Side-chain replacements in a nanobody against GrpE

The surface covered by this nanobody lies on protein GrpE from Actinomycetaceae. It combines a helical stretch of acidic and small residues with strands and a loop that mix hydrophobic and polar side chains.

Target sequence, possibly one domain of the protein: MSELNEPQERADKPAPGVSDAENAKAEESAAQREAPSEDTTAETEDAPATQASEGETEEAPKDKQEEEVPSTDQIIGKLGDDLARAKADLYNLNNEYQSYVRRSKADIPAHKTAGQLDVLESLLSVLDDIYGARTAGDLKDGPFAAIAQKLEETLQNRFGLERYGAEGDHFDPKLHEALMANESADVSEPTVTQVLQPGYKVGDRVLRATKVMVSNPA

Starting nanobody: QVQLQESGGGLVQPGSSLRLSCAASGFAFHPYFMHWVRQAPGKGPEWVSIITPNNLAFNYATSVKGRFSISRDNPSKTLYLQMNSLRPEDSAVYYCARSDNSTEIFSTALMQFKYRGQGTQVTVSS

A model of the two together, with the target as the first chain:
């Protein structure tokens, strides 16, 4: 039955909201190799021949068959039992496959996001060098400054990467990491007095806290 | 195991300069913020300076601003402190220290550095 392609029909909608995930799923299914059904069924494929022998515990000499020959009704009953068992096994395997497919499709957006975040985290050191050079006044109007801006804008536009943290910000332990603190009469609450390393986030997810010097109320 | 070894201290006269070095081993030096801390006899530790991994940002305690300069050489895993216009109140044992990330390091108190060296003595006297 093409109903065993049913996994594609029943799971065919897990991809909504991920246009490229549909393409990645197609490529992944080609790379899935037949492992979910093949490696197991190779032994099951031999099973069609073996099923015939399983119910014949008295069989060792039964081909002498002078003994009680199973009636046609007993043979039909055994085949019916074997068929029911095979159907149950197929049903269970199909359920396991459908659960796997469902979990796999549900995981694709998270894995894609995790991979993107890994790349962004690897680039933070480059962004730190750009930030430091700009703060030191070493970036001027020119091709290098334009390239740096284009990189930052691309990461923001494509992935939502946002640099955050500024002098004068209220210190928030969820967003900042204080590396040293002093006391100041000029503040009424813990306040960022220097950004040593900017923080980066994607939406609400903090990739790296802003590392700061803090002034606390005296 | 993390090892930090300070050197370059000595006895000098007021107004003199010294350059302290800190050799690091047993860890990847380049990703860490590094500090200088000093401790005078009978006093608690005093934070002196911090430098970022990329050597592009730094800060100093008010008492040493304009006189001290922190730097690092990541290929040689070495931290430096150039001390100019030394004063008698700069006399202390100087330690280099590695910054570790912790929510416990959010502190209004001066210093809890898990990894620091044995120190090098700087004495400024006439």

All structures and effects on binding here are computed predictions, not measurements. Numbering is sequential along each chain, with no antibody scheme; every residue named up to 126 is the binder's, and every higher one is the target's. Each trial is compared with the parent sequence, meaning the best design so far. CDR1, CDR2 and CDR3 are the binder's variable loops.

Q: In trial 1, does binding to the target go down after the L56N replacement?

A: Yes, predicted binding drops sharply. Leu56 in CDR2 rests against the target's helical Asp129 and Gly132, whereas the asparagine variant cannot be placed reliably. A small polar amide probably covers this patch poorly. Leucine stays.

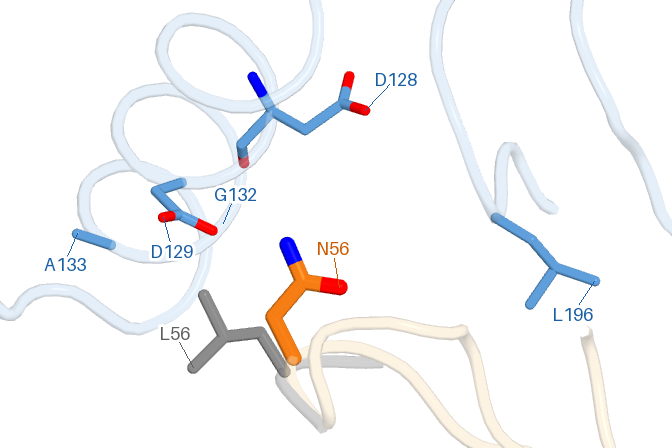
L56N laid onto the parent's pose, with the old side chain gray, the new one orange and target residues, including Asp129 and Gly132, blue. The close-ups each come from a single predicted structure, whose polar contacts are dashed; a bond that most other predictions lack is treated as absent in the text.

Q: How does T108E, in trial 2, change affinity for the target?

A: It raises predicted affinity and enters the parent sequence. Thr108 in CDR3 only grazes the target's Ala181 and Asn216, and Glu108 makes no lasting contact, so the contacts do not explain the gain.

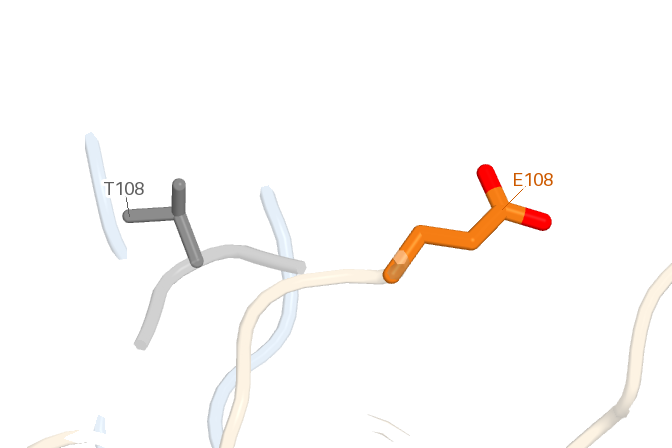
T108E, with the old binder laid onto the new pose and no target residue near enough to draw.

Q: Does A57K weaken binding in trial 3?

A: Yes, it is predicted to, and alanine stays. Ala57 in CDR2 brushes the target's Leu196, while lysine lies against it and hydrogen-bonds to the backbone of Val195. The added contacts may not repay the cost of confining a long, charged side chain.

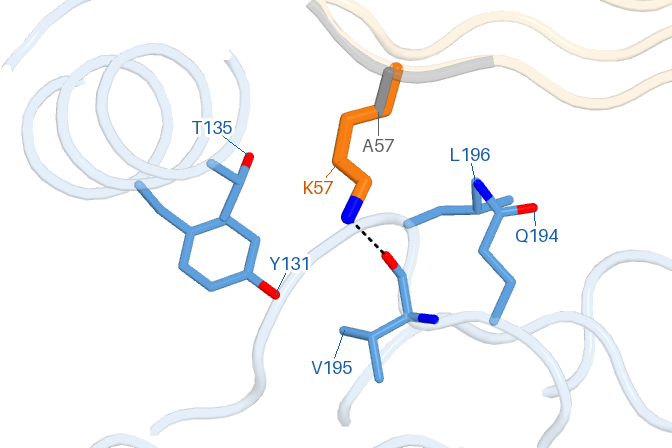
A57K beside target Gln194, Val195 and Leu196.

Q: Is binding lost with L56Y in trial 4?

A: No, predicted binding improves, and Tyr56 is carried forward. In the parent sequence, Leu56 covers only the target's Gly132. Tyrosine extends over Ala133 and Ala136 as well, and binder Ala57 settles against target Leu196. Glycine and alanine leave a helix face open, which plausibly suits a broad aromatic ring.

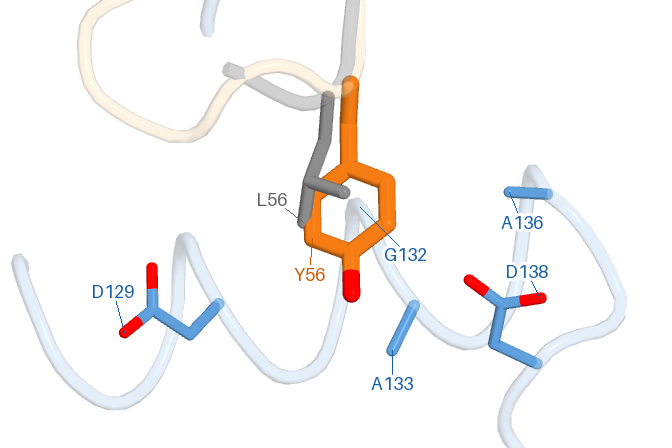
L56Y beside target Gly132, Ala133 and Ala136.

Q: How would P53D, S99L, T103G and F106I, combined in trial 5, change the interaction?

A: They are predicted to strengthen it, and all four are kept. In CDR3, Phe106 only skims the target's Ala181, whereas Ile106 nestles against Leu179 and Met180 and forms a backbone-to-backbone hydrogen bond with Leu179. Position 103 goes from grazing target Glu177 to grazing Leu179 and Lys211 too, while position 99 has no steady contact either way.

In CDR2, Asp53 replaces an unengaged proline and brings a negative charge near the target's Asp128. Binder Phe33 also loses its packing with Leu196, and Ile50 with Leu179. The fit of Ile106 may outweigh these costs, but no replacement is tested alone.

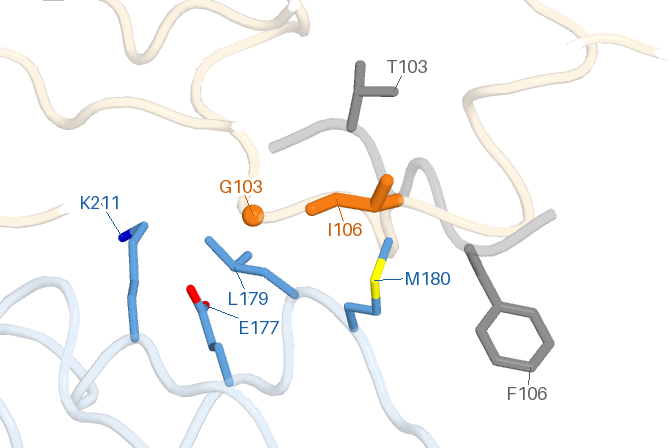
F106I and T103G near target Glu177, Leu179, Met180 and Lys211, with the old binder laid onto the new pose.

Q: Relative to the parent sequence, is trial 6, with D53K, E104S, I105L and I106V, a tighter or a looser binder?

A: Much looser by prediction, with no dependable placement, so it is dropped. Lys53 might seem a better neighbour for the target's Asp128, but valine shortens the side chain that meets Leu179 and Met180. Binder Glu104 and Ile105, both lightly touching Leu179, change too, leaving the cause unresolved.

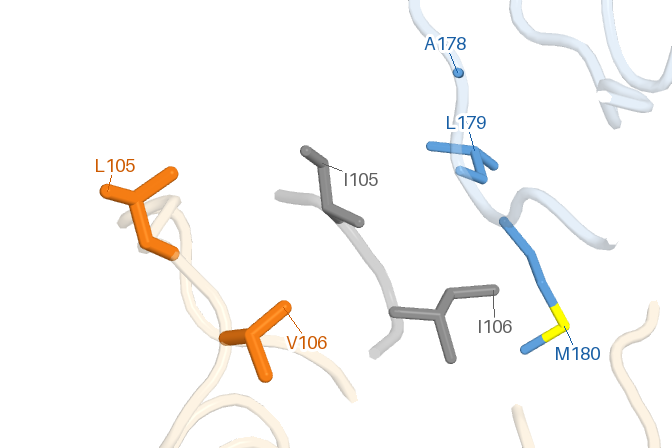
I106V and I105L laid onto the parent's pose near target Ala178, Leu179 and Met180.

Q: After I50E, F58Y, S102E and I106N in trial 7, does binding go down?

A: Yes, predicted binding falls steeply, no convincing complex forms, and none is kept. Ile50 and Ile106 both lie by the target's Leu179, where charged or polar substitutes probably fit badly. Glu102 might also repel target Glu177, which Ser102 brushes. Phe58 bonds to Gln194 through its backbone, as tyrosine could in principle. The effects cannot be separated.

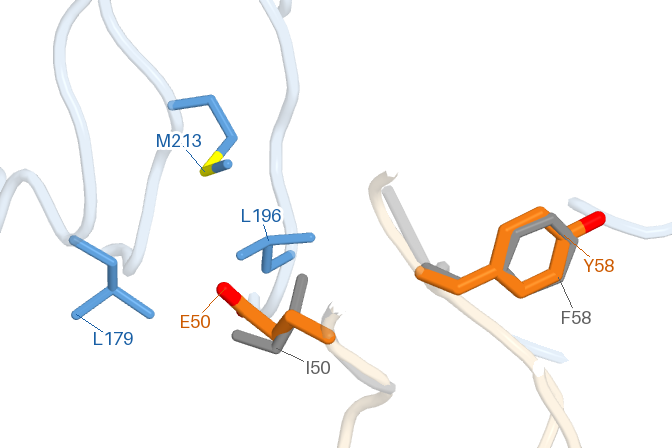
I50E and F58Y laid onto the parent's pose near target Leu179, Leu196 and Met213.

Q: How does Y56N change affinity in trial 8?

A: It greatly lowers predicted affinity, so tyrosine stays. The ring covering the target's Gly132, Ala133 and Ala136 is gone, and the binder's position becomes uncertain. Asparagine now trails both leucine and tyrosine, suggesting that this site rewards a sizeable nonpolar surface.

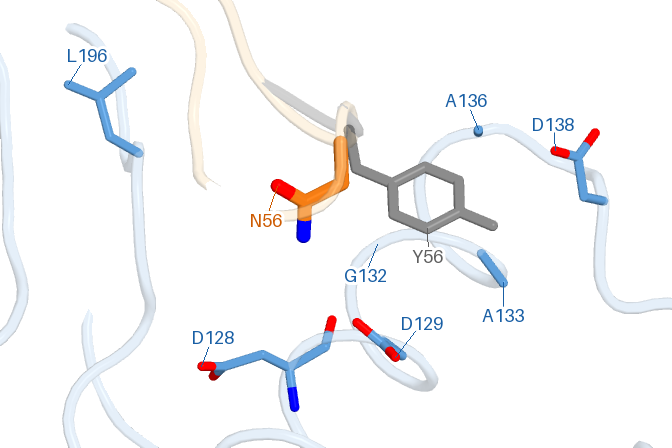
Y56N laid onto the parent's pose near target Gly132, Ala133 and Ala136.

Q: Does F33T weaken binding in trial 9?

A: Yes, severely in the prediction, and it is rejected. Phe33 in CDR1 presses against the target's Leu179, Gln197 and Lys211, while threonine scarcely reaches Leu179 and Lys211. The binder shifts, Asn54 loses its bond to the backbone of target Asp128, and Ile106 loses its bond and packing with Leu179. The ring appears to brace the wider interface.

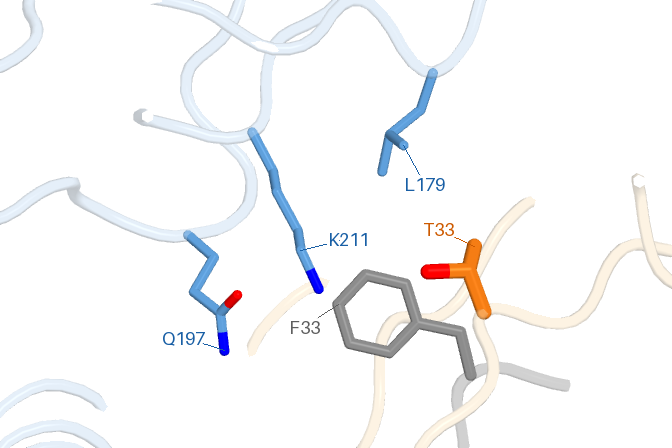
F33T beside target Leu179, Gln197 and Lys211.

Q: Is binding lost with T52Y in trial 10?

A: Yes, modelled binding declines sharply, so threonine stays. Thr52 in CDR2 sits against the target's Leu196, and the tyrosine variant finds no reliable placement. There is probably too little room here for a ring.

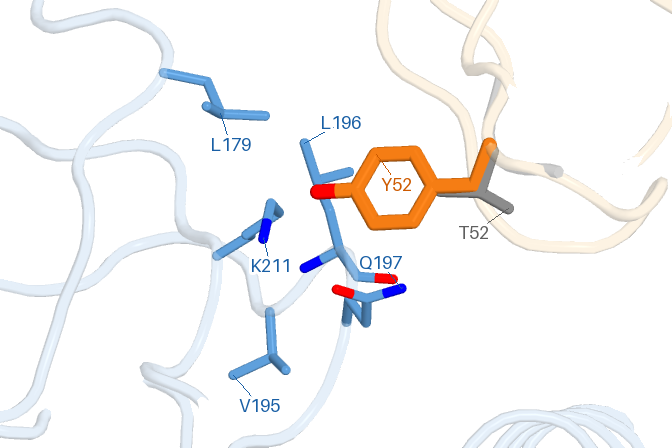
T52Y laid onto the parent's pose near target Leu179, Leu196 and Gln197.

Q: How would A57Y, N59F, E104V and I106V change the interaction in trial 11?

A: They are predicted to weaken it greatly, leaving no trustworthy complex, and are discarded. Tyrosine may crowd the spot where Ala57 meets the target's Leu196. Asn59 lies against Gln194 and Met213, and a phenylalanine side chain cannot reproduce its hydrogen bond to Gln194. The valines alter CDR3 beside Leu179, so no single replacement can be blamed.

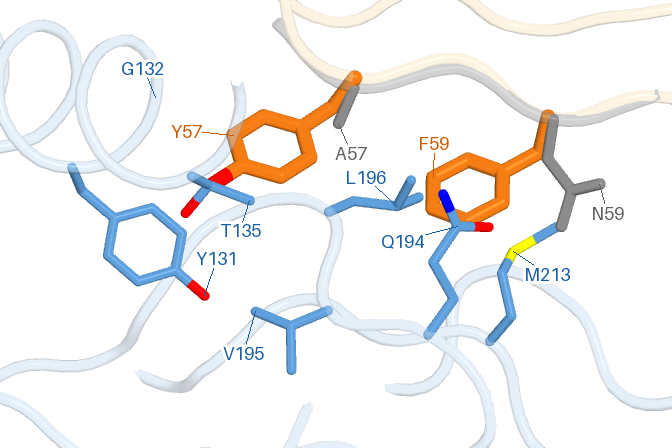
A57Y and N59F laid onto the parent's pose near target Gln194, Leu196 and Met213.

Q: Is trial 12, with N54Y and S102H, tighter or looser than the parent sequence?

A: It is predicted to be far looser and is set aside. Asn54 in CDR2 hydrogen-bonds to the target's Asp129 and the backbone of Asp128, whereas tyrosine merely brushes Asp129. Position 102 trades a light touch on Glu177 for packing against Lys211. The binder shifts, Gly103 gains a backbone bond to Glu177, and Ile106 loses its hold on Leu179. The lost contacts seem to matter more than the new ones.

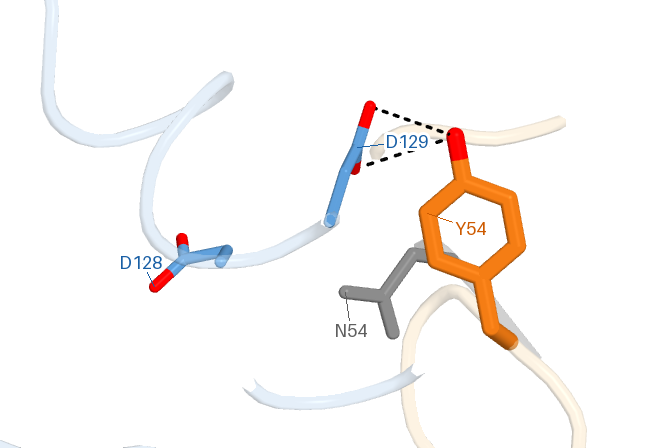
N54Y beside target Asp128 and Asp129.

Q: After N55G and S102G in trial 13, does binding go down?

A: No, predicted binding goes up, and both join the parent sequence. Position 55 in CDR2 has no steady contact before or after, and position 102 in CDR3 still just grazes the target's Glu177. These contacts do not explain the gain, though the binder shifts and glycine may let its loops settle more comfortably.

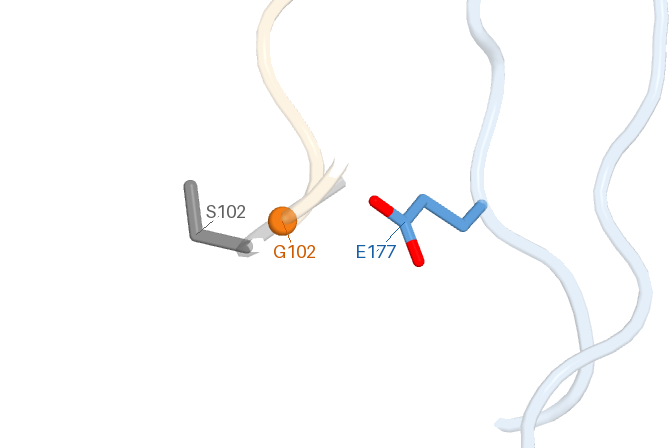
S102G beside target Glu177.

Q: How do F33E, Y56M, A57V and I106Y change affinity in trial 14?

A: They lower predicted affinity drastically, with no credible placement, and none is kept. Glutamate replaces the ring beside the target's Leu179, methionine replaces the ring on the helix, and bulkier residues arrive beside Leu196 and Met180. Trial 9 makes the loss of Phe33 a suspect, but any of these could contribute.

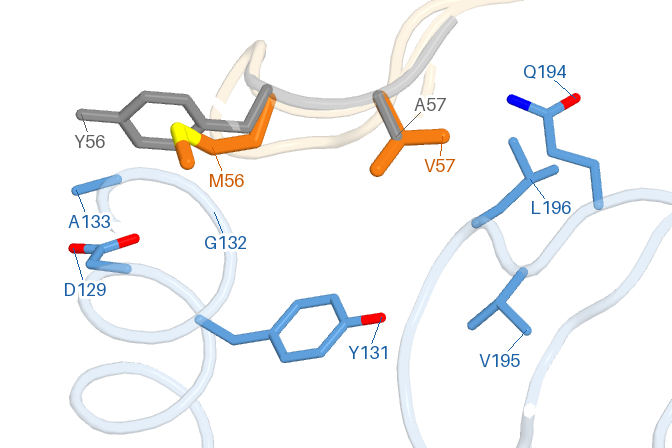
Y56M and A57V laid onto the parent's pose near target Gly132, Ala133 and Leu196.

Q: Does E104F weaken binding in trial 15?

A: Yes, computed binding is weaker, so glutamate stays. Glu104 in CDR3 lightly touches the target's Glu177 and Leu179. Phe104 bonds to Glu177 through its backbone, but the binder moves, and Ile106 loses its backbone bond with Leu179 and its packing against Met180. The ring may pull the loop out of alignment.

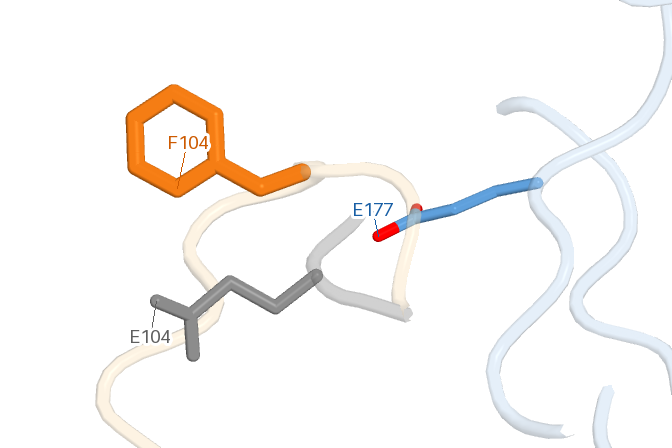
E104F near target Glu177, with the old binder laid onto the new pose.

Q: Is binding lost with F58P and I106E in trial 16?

A: Yes, predicted binding declines, and neither is kept. Pro58 in CDR2 preserves the backbone bond to the target's Gln194, although binder Asn59 no longer lies against that residue. Glu106 leaves the target's hydrophobic loop. In the shifted complex, binder Ile105 takes over the bond with Leu179 and the contact with Met180, which may cushion the loss.

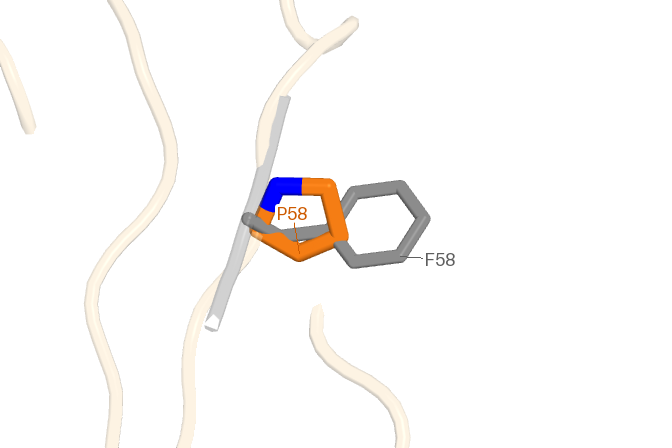
F58P, with no target residue near enough to draw.

The best design overall carries P53D, N55G, L56Y, S99L, S102G, T103G, F106I and T108E. It has a confidently modelled interface and is predicted to bind far better than the starting nanobody.

Final sequence: QVQLQESGGGLVQPGSSLRLSCAASGFAFHPYFMHWVRQAPGKGPEWVSIITDNGYAFNYATSVKGRFSISRDNPSKTLYLQMNSLRPEDSAVYYCARLDNGGEIISEALMQFKYRGQGTQVTVSS

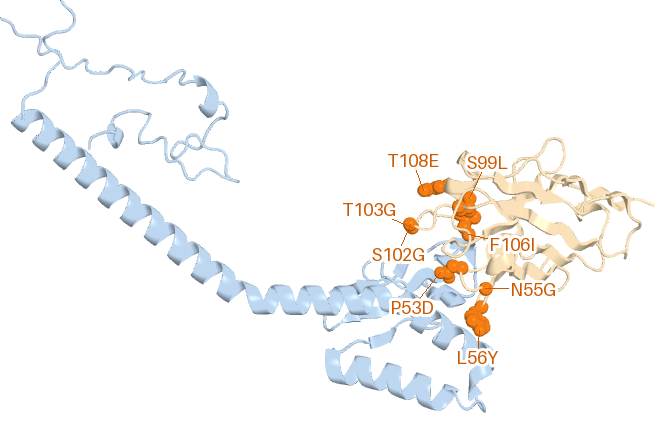
The whole final complex, with the target pale blue, the binder pale orange and side chains that differ from the start as orange spheres.

Against the target's helix, the predictions favor a broad ring such as binder Tyr56 over Gly132, Ala133 and Ala136, and a compact hydrogen-bonding residue, Asn54, beside Asp128 and Asp129. Along the strands and loop, they favor aromatic Phe33 against Leu179, Gln197 and Lys211, and small Thr52 and Ala57 beside Leu196. Hydrophobic Ile106 on Leu179 and Met180 and polar Asn59 at Gln194 also appear favored, though that evidence comes from combined replacements. Framework Trp47, never varied, covers target Met180 and Met213, while the backbones of Phe58 and Gly103 bond to Gln194 and Glu177, respectively.

The predictions also favor glycines at binder positions 55 and 102, taken as a pair. They argue against small polar residues at 33 or 56, bulky ones at 52, 54 or 57, and changes that disturb the backbone pairing of binder Ile106 with target Leu179, even when they add a contact elsewhere.